# Nanobody mutations against an alphaproteobacterial protein

Our target was a protein from Alphaproteobacteria, or possibly one domain of it, annotated as "RNA signal recognition particle 4.5S RNA".

Target sequence: MAFFNVYVAAVPKANKDRFIKHAENVSMAFKDHGATKYVETWGIDVPDGEITSLHKAVQKTDDEDVIVGWVEWPSKDIADAAWPKIMEDPRMAIESAQMPFDGKRMIFGGFEDVVNA

Starting nanobody, numbered sequentially along the chain: DVQLVESGGGLVQPGGSLRLSCAASGFTFSNYVLGWFRQAPGKEREFIGAISRKGTKTYYAISERGRFTISRDNSKNTLYLQMNSLRPEDTAVYYCAAFQLRRLSTNFLQLDQYWGQGTLVTVSS

All structures and binding effects here were predicted by computation, and none was measured in an experiment.

## Trial 1: L101→A

Let's begin in the binder's CDR3 loop, where L101 rested against target M87 and M92. Shortening it to alanine was predicted to be damaging, and the variant had no reliable placement on the target. Alanine probably could not reach far enough to cover those two hydrophobic side chains. The starting design remained the current lead.

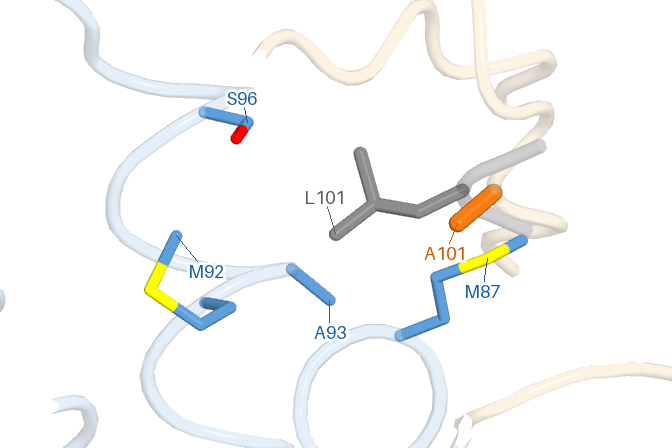
L101→A near target M87, M92, A93 and S96, with the old side chain gray, the new one orange and target residues blue. In every panel, a dashed line is a polar contact in that particular model; some don't hold up in repeat predictions, and the text doesn't count them.

## Trial 2: F99→L

Two residues back, binder F99 lay against target A93 and A97. Leucine here was predicted to be tolerated, but with no gain it was not kept. It held both contacts and added target I94, while binder L109 lost target W83. Hydrophobic packing seemed to matter more here than the aromatic ring.

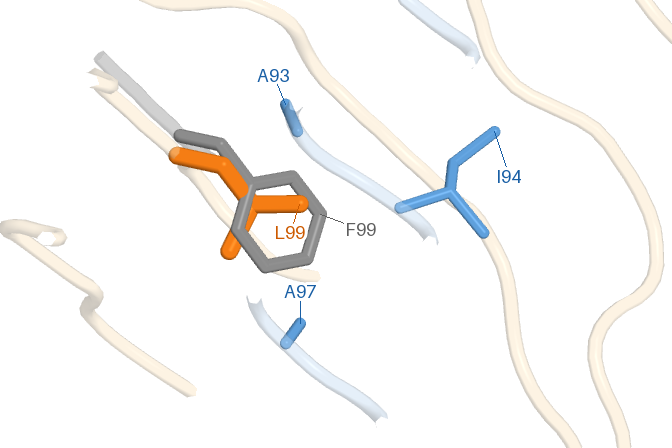
F99→L beside target A93, I94 and A97.

## Trial 3: R102→G and F108→I

Binder R102 only grazed target M87, and binder F108 leaned on a target phenylalanine that happened to be F108 too. Together, these mutations were predicted to be damaging, and no convincing complex emerged. Glycine may have loosened the loop, or branched isoleucine may have fitted poorly against the target ring. We cannot separate the two.

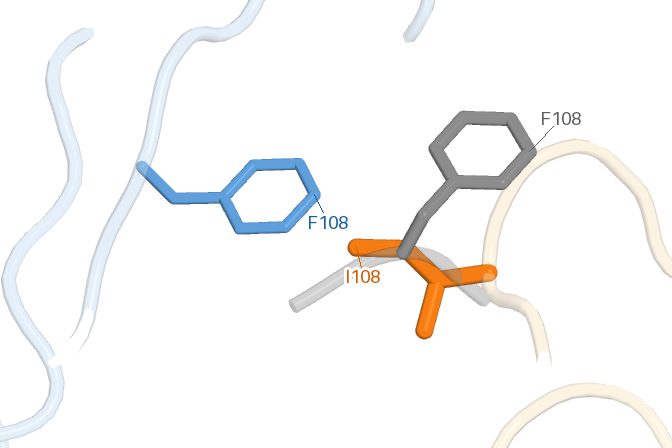
Binder F108→I beside target F108, with the variant overlaid on the earlier design's pose.

## Trial 4: K57→S and L104→S

Now consider two residues at the margins. In the binder's CDR2, K57 just brushed target P90, while L104 in CDR3 had no lasting contact. The prediction for two serines was strongly advantageous, and this variant became the current lead.

Neither serine gained a contact, but binder F37 and F99 both reached target I94. Trimming the margins may have let the binder settle better, though the contacts did not really explain so large a gain.

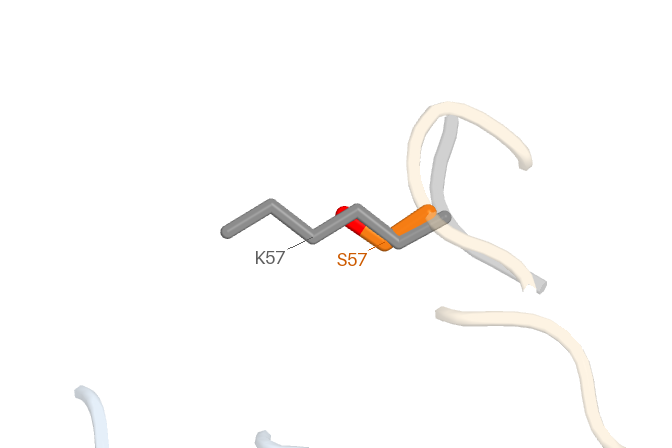
K57→S, with no target residue near enough to be drawn.

## Trial 5: L101→K, L109→F and L111→G

Three binder leucines changed at once. L101 had touched target M87 and M92, L109 target W83 and M87, and L111 target S96 and A97. This combination was predicted to be severely damaging, with no dependable binding arrangement. A charge beside the methionines, a bulkier ring and a missing side chain could each have disrupted the packing.

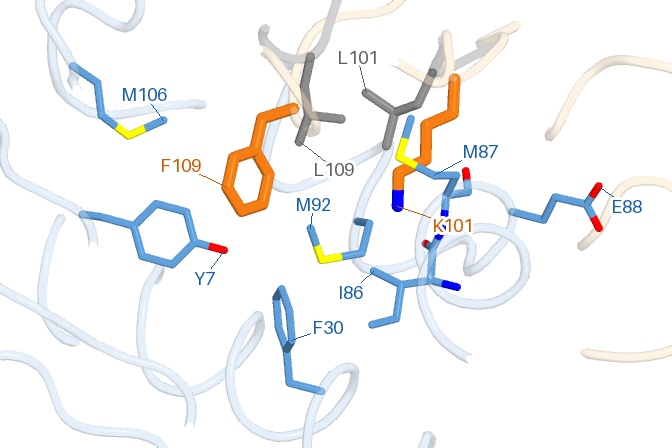
L109→F and L101→K overlaid on the earlier design's pose, near target residues including Y7, I86, M87 and M92.

## Trial 6: T106→S

Binder T106 sat in CDR3 without a steady partner on the target. Serine was predicted to be tolerated, and the current lead kept its threonine. The new side chain made no steady contact either, so the lost methyl group had presumably contributed little.

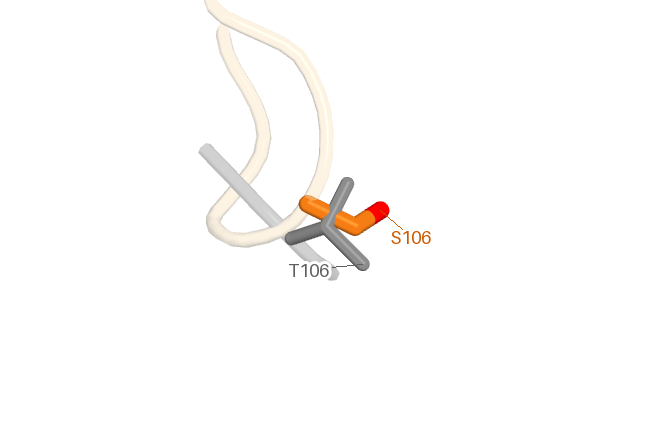
T106→S, with no target residue within drawing range.

## Trial 7: L101→E, L109→D and L111→W

Here were the binder's three leucines again, which between them covered target W83, M87, M92, S96 and A97. The computed effect was severely damaging, and the variant could not be placed with confidence. Burying two carboxylates against hydrophobic residues would be costly, and tryptophan may have crowded the target helix.

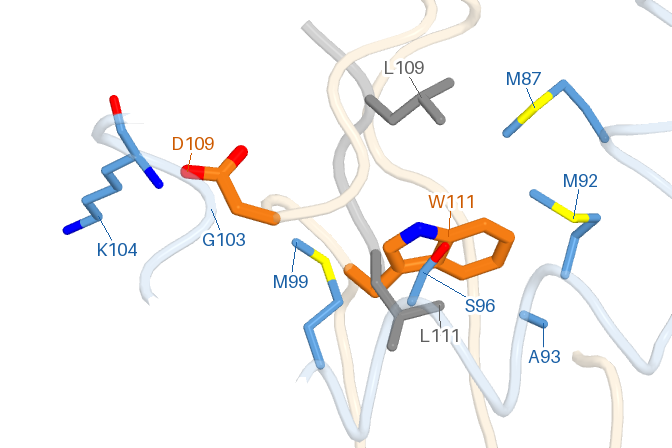
L111→W and L109→D among target residues including M87, M92, A93 and S96.

## Trial 8: L101→F

What about a ring in place of binder L101, against target M87 and M92? That was predicted to be damaging. Yet phenylalanine kept both methionines and added target A93 and S96, while binder A50 gained target P90 and binder S52 gained target E88. Notice that more contacts did not make a better design. Taken with the alanine result, this suggested a space best fitted by leucine.

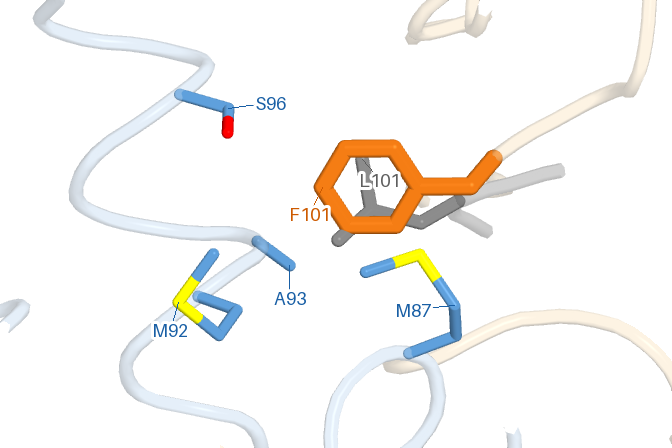
L101→F beside target M87, M92, A93 and S96.

## Trial 9: V33→F and F99→N

In the binder's CDR1, V33 touched target P90 and A93, while binder F99 covered target A93, I94 and A97. Changing both was predicted to be severely damaging and left no credible complex. Phenylalanine may have been too large at 33, or asparagine too polar for the hydrophobic surface facing 99.

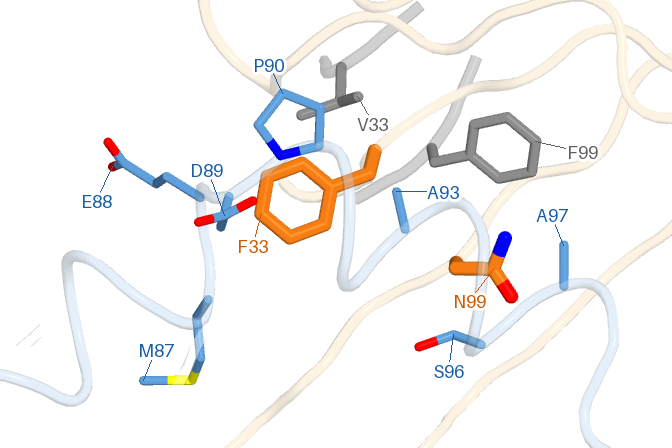
V33→F and F99→N near target residues including P90, A93 and A97.

## Trial 10: V33→F and F99→W

The same two binder residues, which shared target A93, now both became larger hydrophobic ones. Again the prediction was severely damaging, with no reliable placement. Crowding was a plausible cause. Because this trial and the previous one shared V33→F, neither told us what the mutation at 99 would do alone.

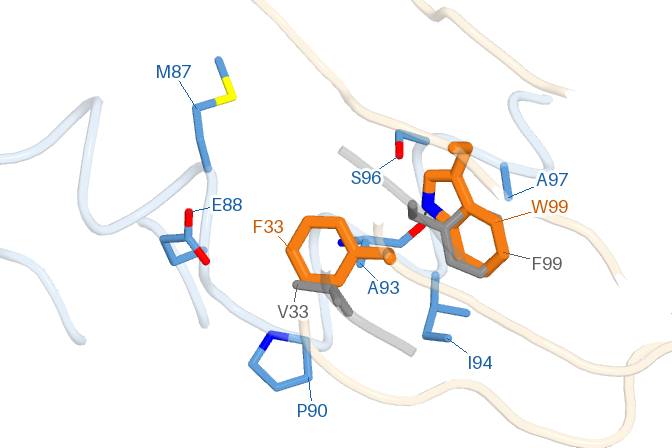
F99→W and V33→F near target residues including P90, A93, I94 and A97.

## Trial 11: F99→S, R102→L and L111→W

Binder F99 and L111 lay along the target helix from A93 to A97, and binder R102 skimmed target M87. The three mutations were predicted to be severely damaging, and the binding geometry became uncertain. Serine probably gave up hydrophobic packing, while tryptophan may have lacked room, but no single mutation could be blamed.

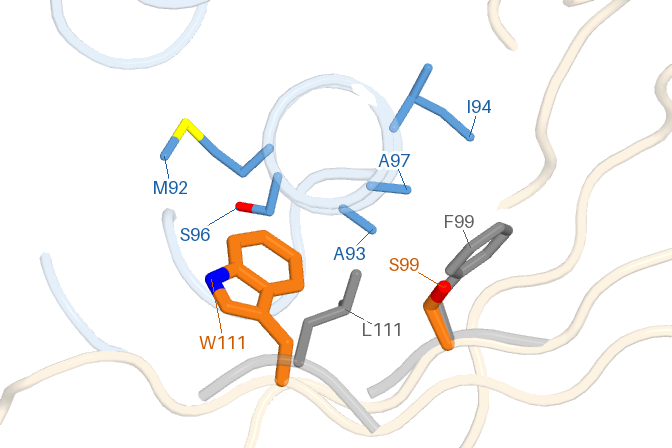
L111→W and F99→S overlaid on the earlier design's pose, beside target M92, A93, I94, S96 and A97.

## Trial 12: R53→Q, N107→S and F108→M

In CDR2, binder R53 formed a salt bridge with target E88. Binder N107 lightly touched target F108, and binder F108 packed against that same ring. Replacing all three was predicted to be advantageous, and the mutations joined the current lead.

Q53 still touched target E88 without the salt bridge, and S107 stayed marginal. M108 reached target Y7, W83 and M106 as well as F108. Elsewhere, binder S57 settled onto target P90, and binder Y59 gained target I94 and a hydrogen bond to target N25. Flexible methionine may have suited the largely aromatic patch, although its contribution was not isolated.

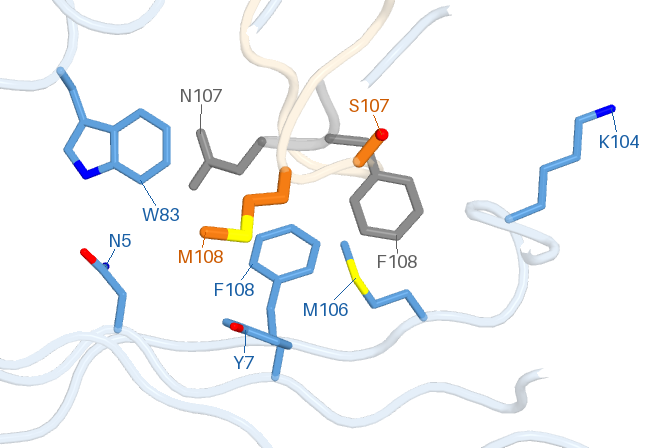
Binder F108→M and N107→S near target residues including Y7, W83, M106 and F108.

## Trial 13: S52→L and M108→N

Binder S52 sat against target P90, and binder M108 against target Y7, W83, M106 and F108. This pair was computed to be severely damaging, with no trustworthy pose. Leucine might have crowded the proline, and the short, polar asparagine was probably a poor partner for those rings.

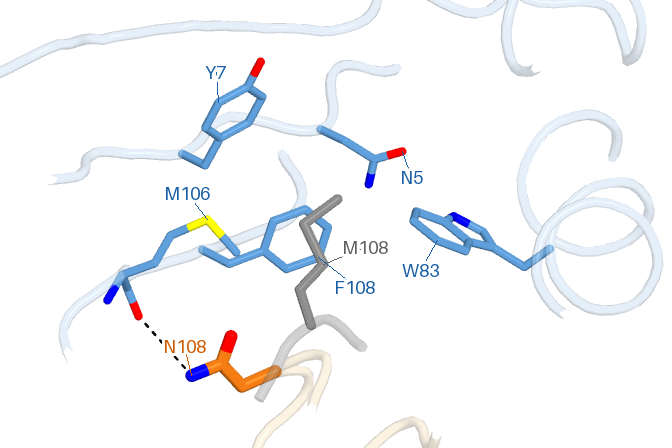
M108→N beside target N5, Y7, W83, M106 and F108.

## Trial 14: F99→I and M108→Y

This time binder M108, on the aromatic patch, changed along with binder F99, on target A93, I94 and A97. The mutations were predicted to be tolerated, leaving the current lead in place.

I99 kept the same partners, whereas Y108 retained only target F108. Binder F37 gained target Q98, and binder Y59 lost target I94. So methionine's wider reach was apparently dispensable, at least in this combination.

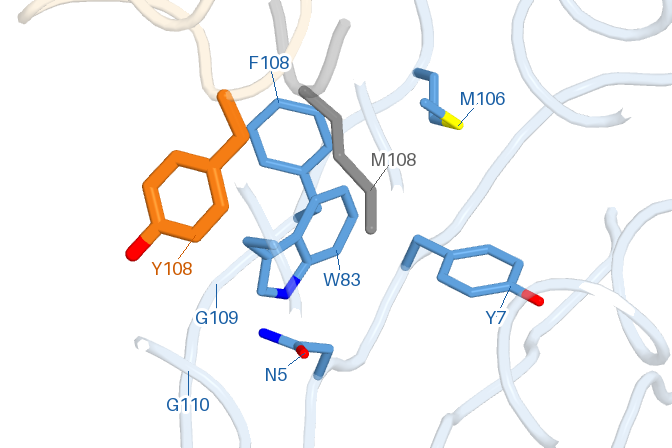
M108→Y near target residues including Y7, W83, M106 and F108.

## Trial 15: L111→F

Binder L111, which rested on target S96 and A97, now changed by itself. Phenylalanine was predicted to be severely damaging, and no well-defined complex resulted. Small residues such as serine and alanine let a partner come close to the helix backbone, so there was probably little room for a rigid ring.

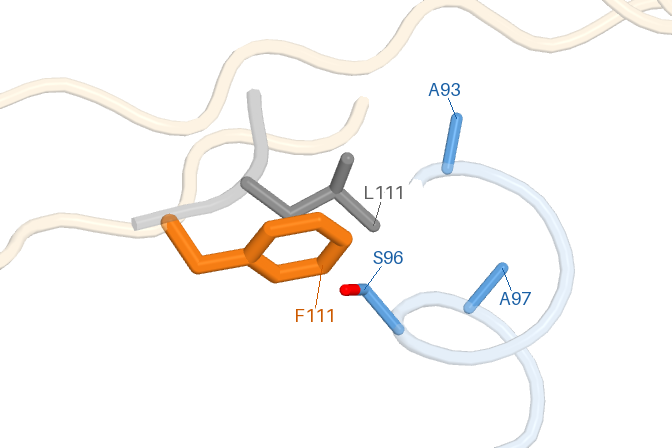
L111→F beside target A93, S96 and A97.

## Trial 16: L101→Y

In the current lead, binder L101 contacted target M87, M92 and A93. For tyrosine, the predicted effect was severely damaging, and the variant found no reliable position. It likely combined phenylalanine's awkward bulk with a hydroxyl that was costly to bury.

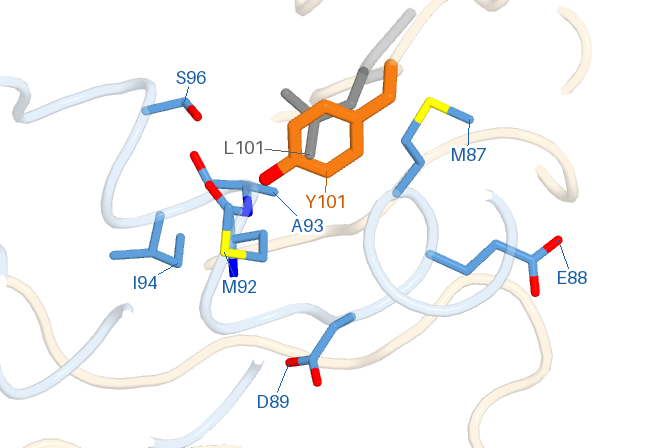
L101→Y overlaid on the earlier design's pose, near target residues including M87, M92 and A93.

## Trial 17: Y59→M and R103→K

Binder Y59 hydrogen-bonded to target N25 and lay across P90, R91 and I94, while binder R103 rested on target W83 and M87. The double mutation was predicted to be damaging. M59 kept only target P90 and R91, and K103 only target M87. Either loss could have mattered, and preserving the positive charge did not preserve the contact with the tryptophan.

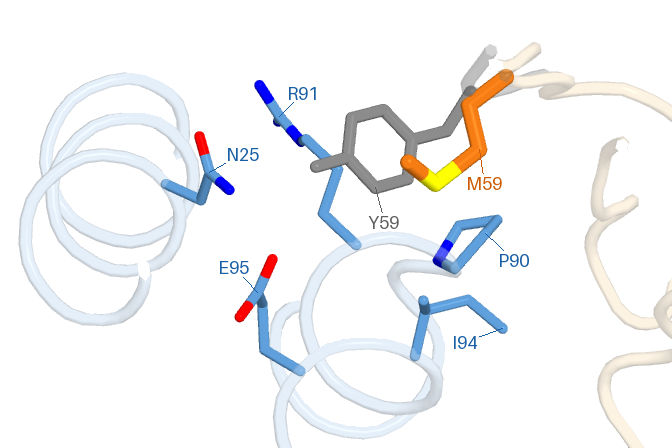
Y59→M beside target N25, P90, R91, I94 and E95.

## Trial 18: V33→I

Binder V33, against target P90 and A93, grew by one carbon. Isoleucine was predicted to be advantageous and entered the current lead. It kept both contacts and extended to target E88. A modest addition seemed to fill spare room, where the phenylalanine of the earlier pairs may have been too much.

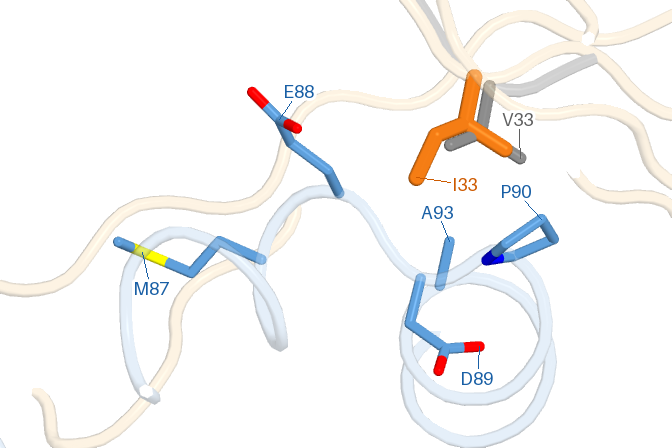
V33→I beside target M87, E88, D89, P90 and A93.

## V33→I, R53→Q, K57→S, L104→S, N107→S and F108→M together

That brought us to the best design overall, carrying the mutations from trials 4, 12 and 18. Against the start, they were predicted to be strongly advantageous, with moderate confidence in the modelled interface.

Final sequence: DVQLVESGGGLVQPGGSLRLSCAASGFTFSNYILGWFRQAPGKEREFIGAISQKGTSTYYAISERGRFTISRDNSKNTLYLQMNSLRPEDTAVYYCAAFQLRRSSTSMLQLDQYWGQGTLVTVSS

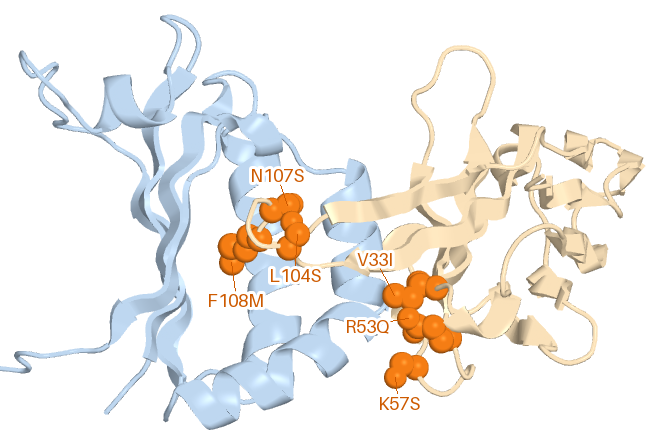
The whole final complex, with the target pale blue, the binder pale orange and side chains that differ from the start as orange spheres.

So what did this target want from a binder? The predictions favored closely fitted hydrophobic packing on its helical stretch from W83 to A97. Binder I33, S52, S57 and Y59 gathered around target P90, and binder F37, F47, A50, Y59 and F99 around target I94. In CDR3, L101, R103 and L109 covered target M87, L111 met target S96 and A97, and M108 reached the aromatic patch.

The clearest preferences were for isoleucine at binder position 33 and leucine at 101 and 111. Position 99 accepted phenylalanine, leucine or, in combination, isoleucine. Grouped mutations gave less direct support for methionine or tyrosine at 108, serines at 57 and 104, and keeping Y59 and R103. The salt bridge from position 53 appeared unnecessary.

The predictions argued against shrinking binder L101, against rings at 101 or 111 and, less directly, against much more bulk at 33 or 52, or charged and small polar replacements for the hydrophobic contacts. Above all, they favored side chains that fitted the available space, even over ones that touched more of the target.